A lysine near the end of a helix, with a glutamate next to it and loops close by, marks the site on this target, a DUF1987 domain-containing protein from Carboxylicivirga. The binder is a nanobody (VHH), numbered sequentially rather than by an antibody scheme. Every structure and every verdict on binding here comes from computation, not measurement.

Target sequence: MKPLVKEATPKTPYLNFNATNGYFQIAGKSIPENPHNLFDPILEWLDDYTSNPLPETKVDIKLEYFNTSSSVFLLSVLKKLKALYKEGYETNICWYCDKKDDDMIEAGEDYQSIIDIPIKIIEV

Starting nanobody: QVQLVESGGGLVRPGGSLRLSCAASGSSIRSLVVGWYRQAPGKQRELVARIGSRGITKYADSVKGRFTISRDNAKNAVYLQMNSLKPEDTAVYYCNADDLGDIDIDYWGQGTQVTVSS

This is the structural model for those sequences.
Amino acid sequence: MKPLVKEATPKTPYLNFNATNGYFQIAGKSIPENPHNLFDPILEWLDDYTSNPLPETKVDIKLEYFNTSSSVFLLSVLKKLKALYKEGYETNICWYCDKKDDDMIEAGEDYQSIIDIPIKIIEV
Amino acid sequence: QVQLVESGGGLVRPGGSLRLSCAASGSSIRSLVVGWYRQAPGKQRELVARIGSRGITKYADSVKGRFTISRDNAKNAVYLQMNSLKPEDTAVYYCNADDLGDIDIDYWGQGTQVTVSS
């Protein structure tokens, strides 16, 4: 399965989704003009991965900022990970945020509550 | 659409065993994540055991080694074998099924009472 790798831009995050080692990373800013161009490939990649996943998957979400349209799609990403977790696969999701960024900390806690599966909030 | 009906509950002495059954109708549970939850009076409903569509199981710490969940897709049914029962296992037990294609939609049975007392 081909990895999903995209370099960051001023408006879109770095992506590194690797099915060989089960490590997924989203980092940077998400303020895309067309969120479907950014997120549809991610969601399609996750559909393929979850059809035959590794026993353990680790996900690092290191978003500095994201807009409202991205928040809806990010929820869709987290729901696919929730399905993986509920099937019984080990699924470790980490939400990284600046310890002084109360808005991003609260955003992580909101997703943690909505998704109702373990998400580690890591303040750095 | 899935309808779930639990059976096999009852009154049992400490140390005894019960086998709960969950019969599903309407649609196949083959692709669903299925589990057992329980709720004691005055307490929140809690997960007891869950089994994924590929057979991976998870158990609450309080029941590990005593309870075994299984599924039989051909019979469209899920089972919970409960051994070494304790008074703290007393609760209404509910069967639950989650649709993996729409994780926000799940199905619940009506529940079956399990009472463990001398």

That lysine is the target's Lys86, and all three of the nanobody's binding loops, CDR1, CDR2 and CDR3, reach it. Each trial mutates the template, meaning the best nanobody so far, and is judged against it. Mutations are always in the binder.

Trial 1. Tell me if V33N, K58N and I103E together compromise predicted binding. Val33 in CDR1 rests against the target's Lys86 and Glu87, Lys58 in CDR2 against its Gly88, and Ile103 in CDR3 against its Lys79 and Lys82.

Result: Yes, severely, and the template stays. The variant cannot be placed reliably on the target. Making two hydrophobic side chains polar may spoil their packing, but no single mutation can be blamed.

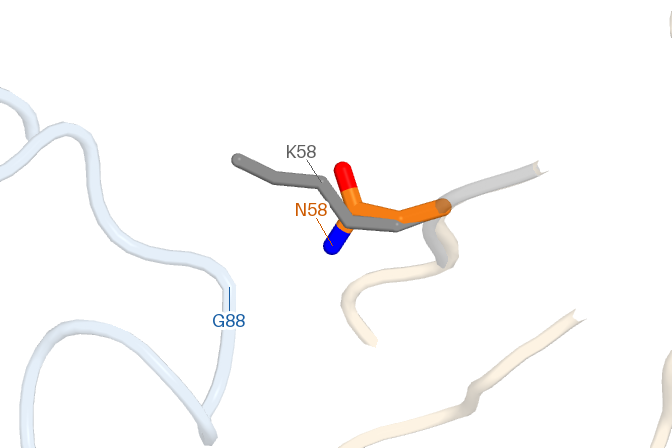
K58N near target Gly88, with the variant laid onto the earlier pose, the old side chain gray, the new one orange and the target blue. In every panel, a dashed line is a polar contact in that particular model; only those that persist from model to model count as bonds in the text.

Trial 2. Does K58V, which replaces only the lysine lying against target Gly88, enhance predicted binding?

Result: Yes, and the variant becomes the template. Val58 only grazes Gly88, so added contact does not explain the gain. Shedding a positive charge near a lysine-rich site may help.

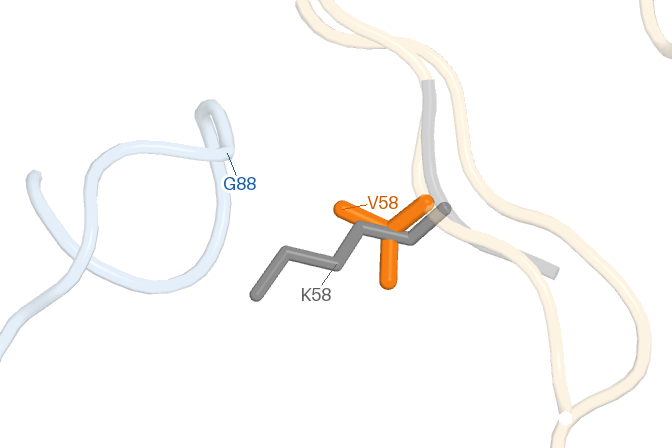
K58V beside target Gly88.

Trial 3. Weaker or stronger in prediction: the binder with D98E and D106E in CDR3? Asp98 forms a salt bridge with target Lys86, while Asp106 has no steady partner on the target.

Result: Stronger, and both mutations carry forward. Glu98 keeps the bridge, Glu106 still makes no lasting contact, and binder Asp102 gains a backbone hydrogen bond to target Lys79. The longer acid may reach Lys86 more comfortably, though neither mutation is tested alone.

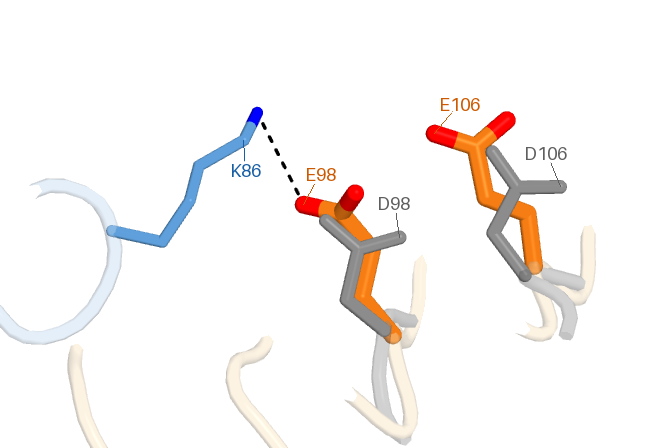
D98E and D106E, with target Lys86.

Trial 4. Tell me if R50Q, R54N and D104E compromise modelled binding. Arg50 lies against target Lys86, despite their like charges, and hydrogen-bonds to its backbone. Arg54 touches the target's Ser51 and hydrogen-bonds to its Tyr89 and Thr50 backbone. Asp104 forms a salt bridge with target Lys82.

Result: Yes, badly; no dependable complex emerges, and the template is kept. The shorter amides may fail to span the distances that the arginines cover, although the three changes are confounded.

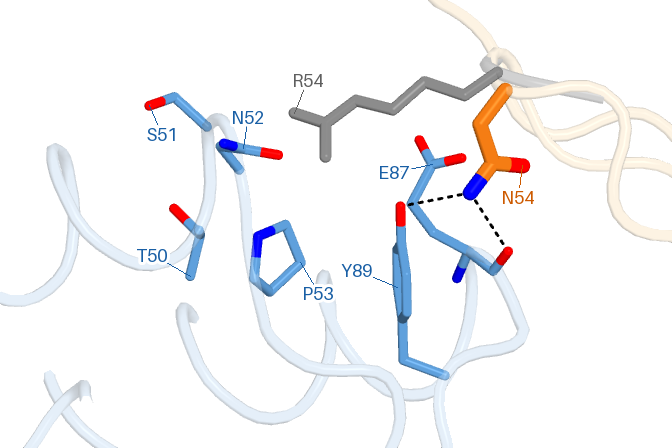
R54N among target residues including Thr50, Ser51 and Tyr89.

Trial 5. Does the pair S53P and L100Y enhance predicted binding? Ser53 hydrogen-bonds to target Glu87 through both backbone and side chain, and Leu100 nestles against target Ala83 and Lys86.

Result: No, it greatly reduces it, leaving the binder's placement uncertain, and neither mutation is kept. Proline lacks both a backbone NH and a hydroxyl, while tyrosine may be too bulky for the leucine's spot. Either could be responsible.

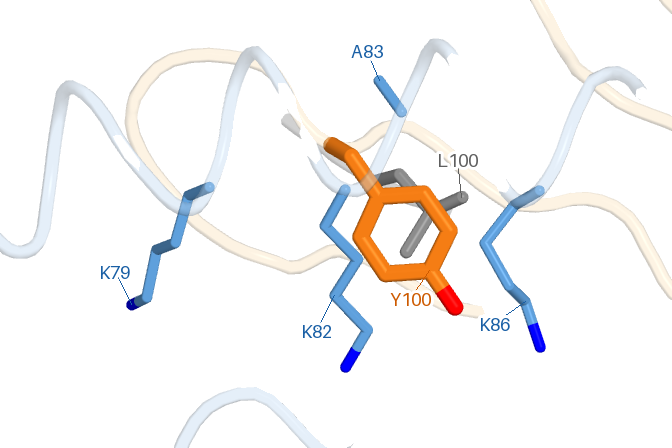
L100Y with target Lys79, Lys82, Ala83 and Lys86.

Trial 6. Weaker or stronger: the binder with G52D, V58T and E98N? Gly52 and Val58 just brush the target's Glu87 and Gly88, respectively, and Glu98 pairs with its Lys86.

Result: Far weaker in prediction, with no trustworthy pose, so the template stands. Asn98 cannot form a salt bridge, and Asp52 would bring an acid close to Glu87. Both are plausible causes, but neither is isolated.

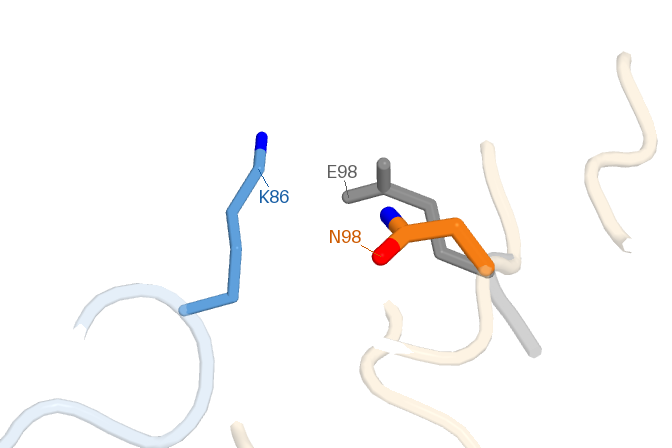
E98N near target Lys86, with the variant laid onto the earlier pose.

Trial 7. Tell me if S53G compromises predicted binding. It removes the serine hydroxyl that bonds to target Glu87.

Result: Yes, it does, and serine stays. Gly53 retains the backbone hydrogen bond to Glu87 but has no side chain to reinforce it. This suggests that the hydroxyl contributes, though glycine's flexibility could also carry a cost.

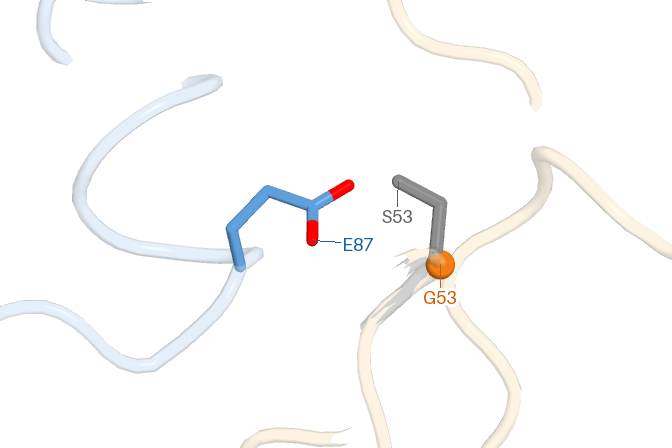
S53G beside target Glu87.

Trial 8. Does D104E alone, lengthening the acid that pairs with target Lys82, enhance binding?

Result: No, predicted binding is essentially unaltered, and the template keeps Asp104. Glu104 preserves the salt bridge and also leans against Lys82, so either acid seems to serve. That shifts suspicion in trial 4 toward the arginine mutations.

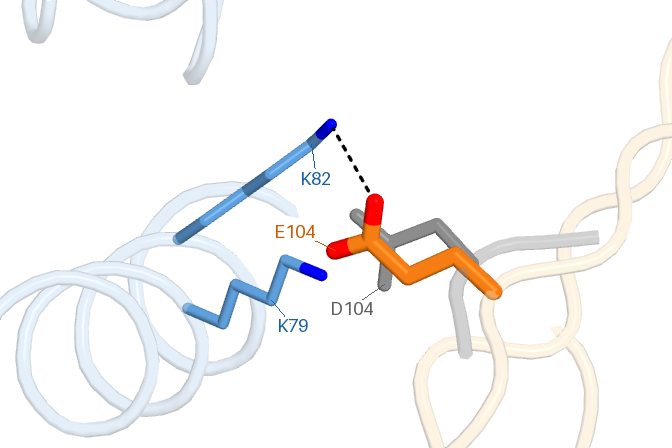
D104E with target Lys79 and Lys82.

Trial 9. Weaker or stronger: the binder with V33G and G52K? Val33 sits against the target's Lys86 and Glu87, and Gly52 lightly touches that same glutamate.

Result: Much weaker as modelled, and both mutations are dropped. No reliable complex is available to inspect. Removing valine probably costs packing, and lysine may not fit where glycine sits, however attractive the nearby negative charge.

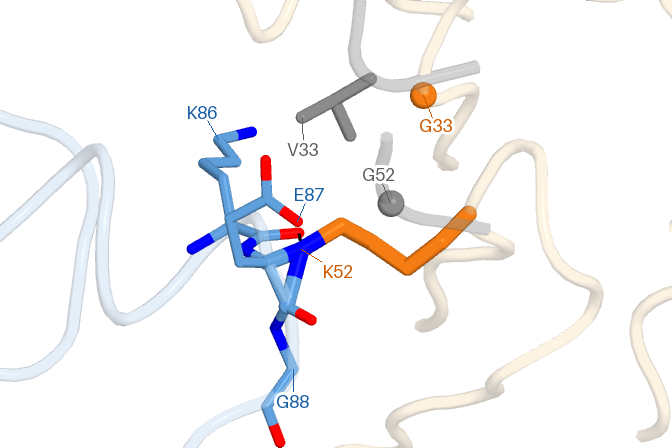
G52K and V33G, with target Lys86, Glu87 and Gly88.

Trial 10. Tell me if S53Y compromises predicted binding. An aromatic ring replaces the small side chain at the position that hydrogen-bonds to target Glu87.

Result: Yes, heavily, and the template is unchanged. Tyr53 presses against Glu87 but makes neither of serine's hydrogen bonds. Binder Arg54 rearranges, exchanging its packing against target Ser51 for a bond to that residue's backbone, lying against Tyr89 and forming a salt bridge with Glu87. These additions apparently cannot replace the serine's close fit.

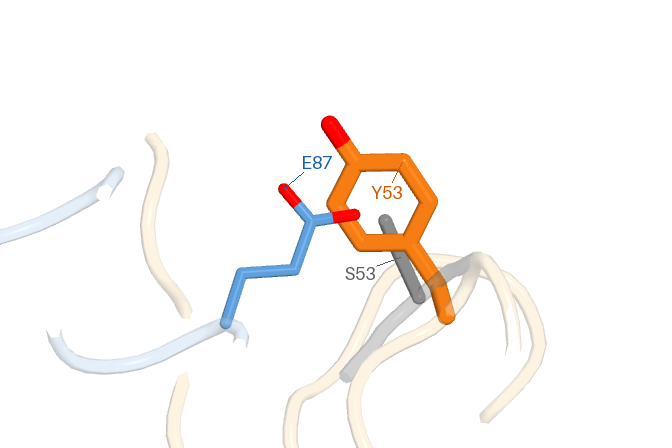
S53Y beside target Glu87.

Trial 11. Does the variant with E98R and D104S enhance computed binding? Glu98 and Asp104 form salt bridges with target Lys86 and Lys82, respectively.

Result: No, it sharply reduces it, and the variant, which finds no convincing position on the target, is set aside. The likely reason is electrostatic: both lysines lose their acidic partners, and Lys86 would face another positive charge.

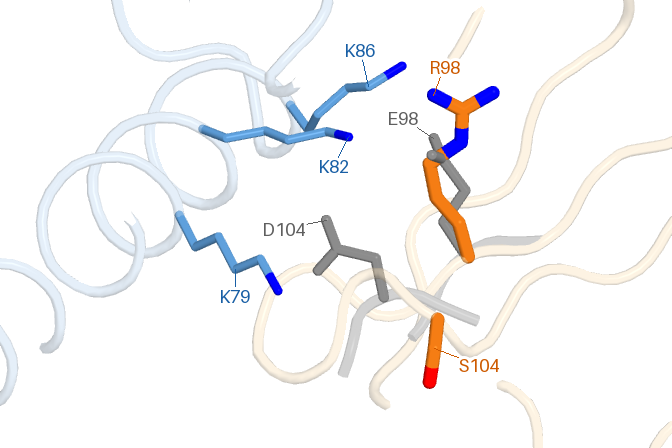
E98R and D104S near target Lys79, Lys82 and Lys86, with the variant laid onto the earlier pose.

Trial 12. Weaker or stronger: the binder with G52P, L100F and D104G? Gly52 skims the target's Glu87, Leu100 covers its Ala83 and Lys86, and Asp104 pairs with its Lys82.

Result: Predicted to be far weaker, with the docking geometry unresolved, so nothing carries forward. Proline could distort CDR2, phenylalanine could crowd the helix, and glycine gives up a salt bridge. Their shares cannot be separated.

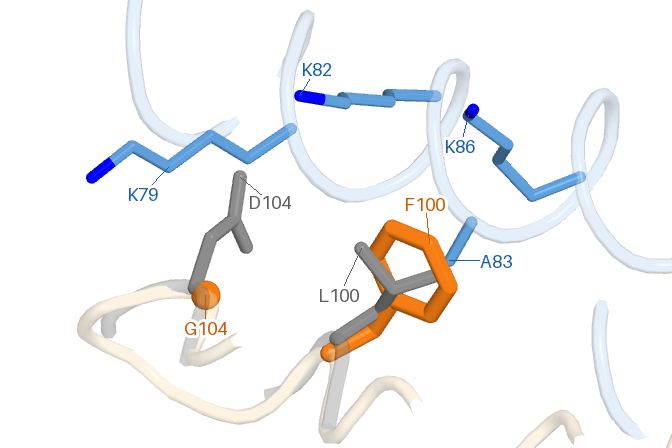
L100F and D104G, with target Lys79, Lys82, Ala83 and Lys86.

Trial 13. Tell me if I56N compromises predicted binding. Ile56 in CDR2 lies across the target's loop residues Gly88 and Tyr89.

Result: Yes, and isoleucine is retained. Asn56 still touches both residues and adds a hydrogen bond to Tyr89, while binder Arg54 loses its own bond to that tyrosine. A hydrophobic side chain probably suits this surface better, since an amide must give up bound water to sit there.

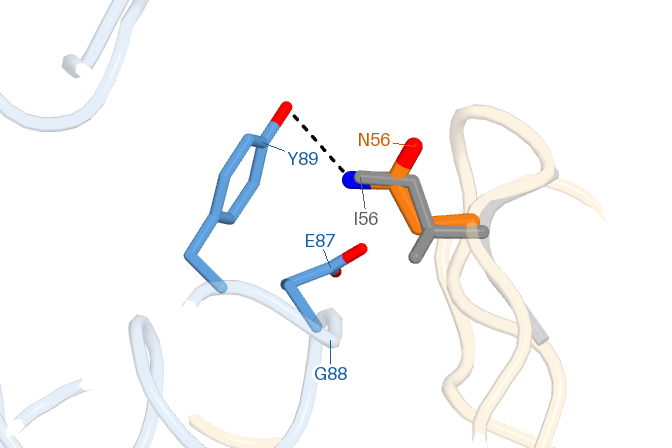
I56N with target Glu87, Gly88 and Tyr89.

Trial 14. Does combining R30S, T57P and D104E enhance predicted binding? Arg30 in CDR1 and Thr57 in CDR2 make no lasting contact with the target, while Asp104 bridges to its Lys82.

Result: Yes, and all three enter the template. Glu104 keeps the bridge, and Ser30 and Pro57 still have no steady target partner. Binder Arg54 gains a hydrogen bond to the backbone of target Ser51, while binder Asp102 loses its bond to target Lys79. Because D104E alone changes little, the gain presumably involves the other mutations, perhaps through less positive charge or a stiffer CDR2. The contacts do not settle it.

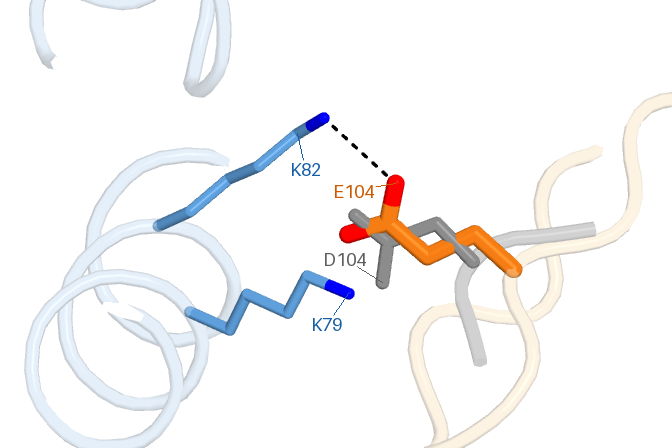
D104E near target Lys79 and Lys82.

Trial 15. Weaker or stronger: the binder with S53D? In the new template, Ser53 still holds target Glu87 by backbone and hydroxyl.

Result: Weaker in prediction, so serine remains. Asp53 keeps the backbone bond but sets a negative charge beside Glu87, and binder Arg54 loses its contacts with target Ser51. Trading a hydrogen-bond donor for a repelling acid likely explains the decline.

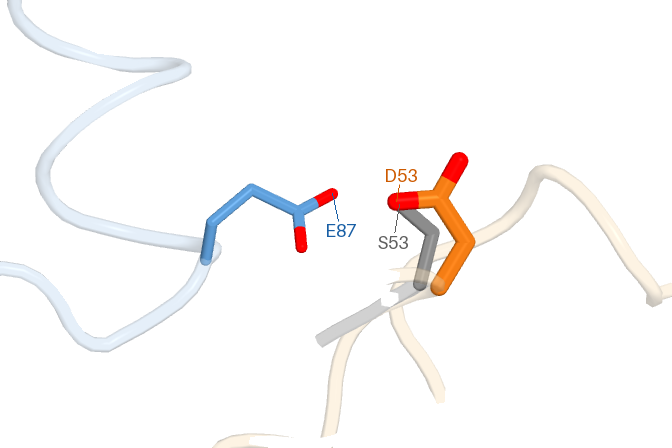
S53D beside target Glu87.

Trial 16. Tell me if G52S, S53K and E98R compromise modelled binding. Gly52 grazes target Glu87, Ser53 hydrogen-bonds to it, and Glu98 pairs with target Lys86.

Result: Yes, drastically; no credible pose is found, and the template holds. The charge reversal shared with trial 11 is one suspect, and crowding around Glu87 is another.

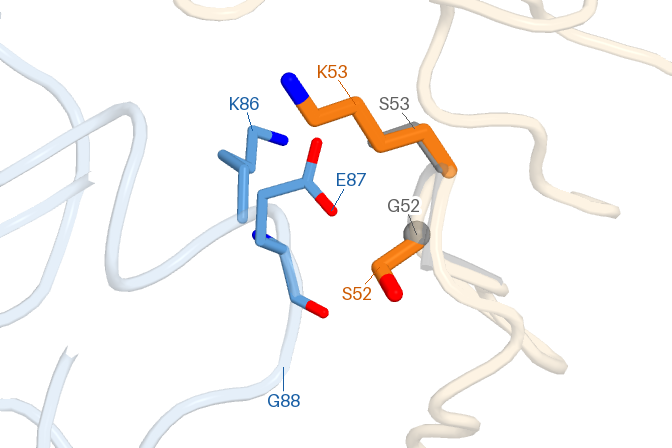
S53K and G52S near target Lys86, Glu87 and Gly88, with the variant laid onto the earlier pose.

Trial 17. Does R54K enhance binding? Arg54 hydrogen-bonds to target Tyr89 and to the backbone of target Thr50 and Ser51, and also rests against Ser51.

Result: No, predicted binding is about the same, and the template keeps arginine. Lys54 retains only the bond to the Ser51 backbone. A long, positive donor may therefore be enough here, with arginine's other contacts adding little.

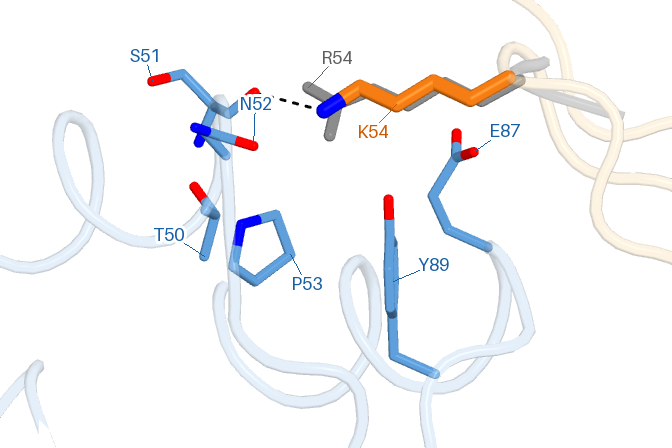
R54K among target residues including Thr50, Ser51 and Tyr89.

Trial 18. Weaker or stronger: the binder with S53Y and D102N? Ser53 is hydrogen-bonded to target Glu87, while Asp102 in CDR3 only just reaches target Lys79.

Result: Far weaker as computed, and neither mutation is adopted. Tyr53 lies against Glu87 and this time hydrogen-bonds to it, but the backbone bond is gone. Asn102 has no steady target contact, and binder Arg54 again gains a salt bridge with Glu87. Given trial 10, tyrosine is the likelier cause, perhaps because its bulk holds the backbone away.

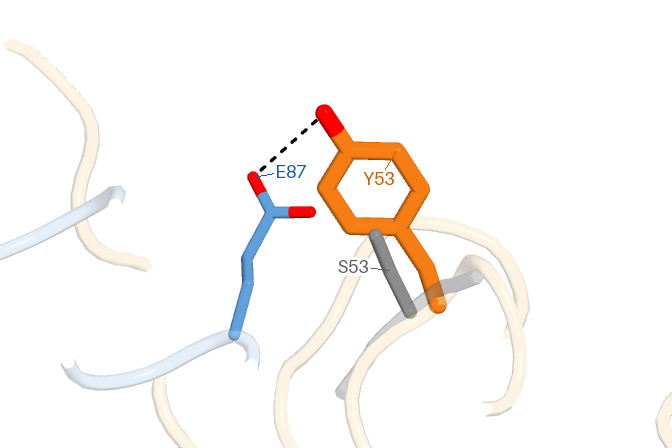
S53Y with target Glu87.

The best design overall is the template from trial 14, which carries R30S, T57P, K58V, D98E, D104E and D106E. It is predicted to bind far better than the starting nanobody, and its interface is modelled with confidence.

Final nanobody: QVQLVESGGGLVRPGGSLRLSCAASGSSISSLVVGWYRQAPGKQRELVARIGSRGIPVYADSVKGRFTISRDNAKNAVYLQMNSLKPEDTAVYYCNAEDLGDIEIEYWGQGTQVTVSS

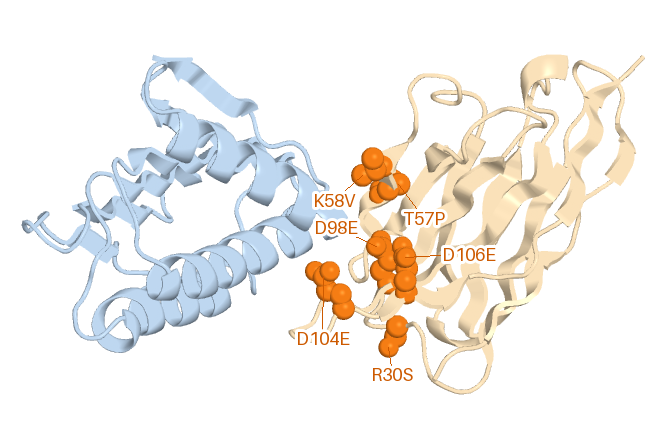
The whole final complex, with the target pale blue, the binder pale orange and the side chains that differ from the start as orange spheres.

Along the target's helix, the predictions favor acids facing the lysines: binder Glu98 for Lys86, and either aspartate or glutamate at binder position 104 for Lys82. Moderate hydrophobic side chains accompany them, with Val33 against target Lys86 and Leu100 against target Ala83 and Lys86, while binder Arg50 bonds to the Lys86 backbone. Replacements that change the character of these residues, or of Gly52, appear only in combinations, so their individual importance remains an inference.

The clearest evidence is in CDR2. The predictions favor serine at 53, the only residue tried that engages target Glu87 through both backbone and side chain. They accept arginine or lysine at 54, reaching the backbone of target Ser51, prefer isoleucine to asparagine at 56, over target Gly88 and Tyr89, and prefer valine to lysine at 58. They count against bulk, negative charge or a missing hydroxyl at 53 and, less directly, against enlarging Gly52, putting aromatics at 100, or removing the acids at 98 and 104.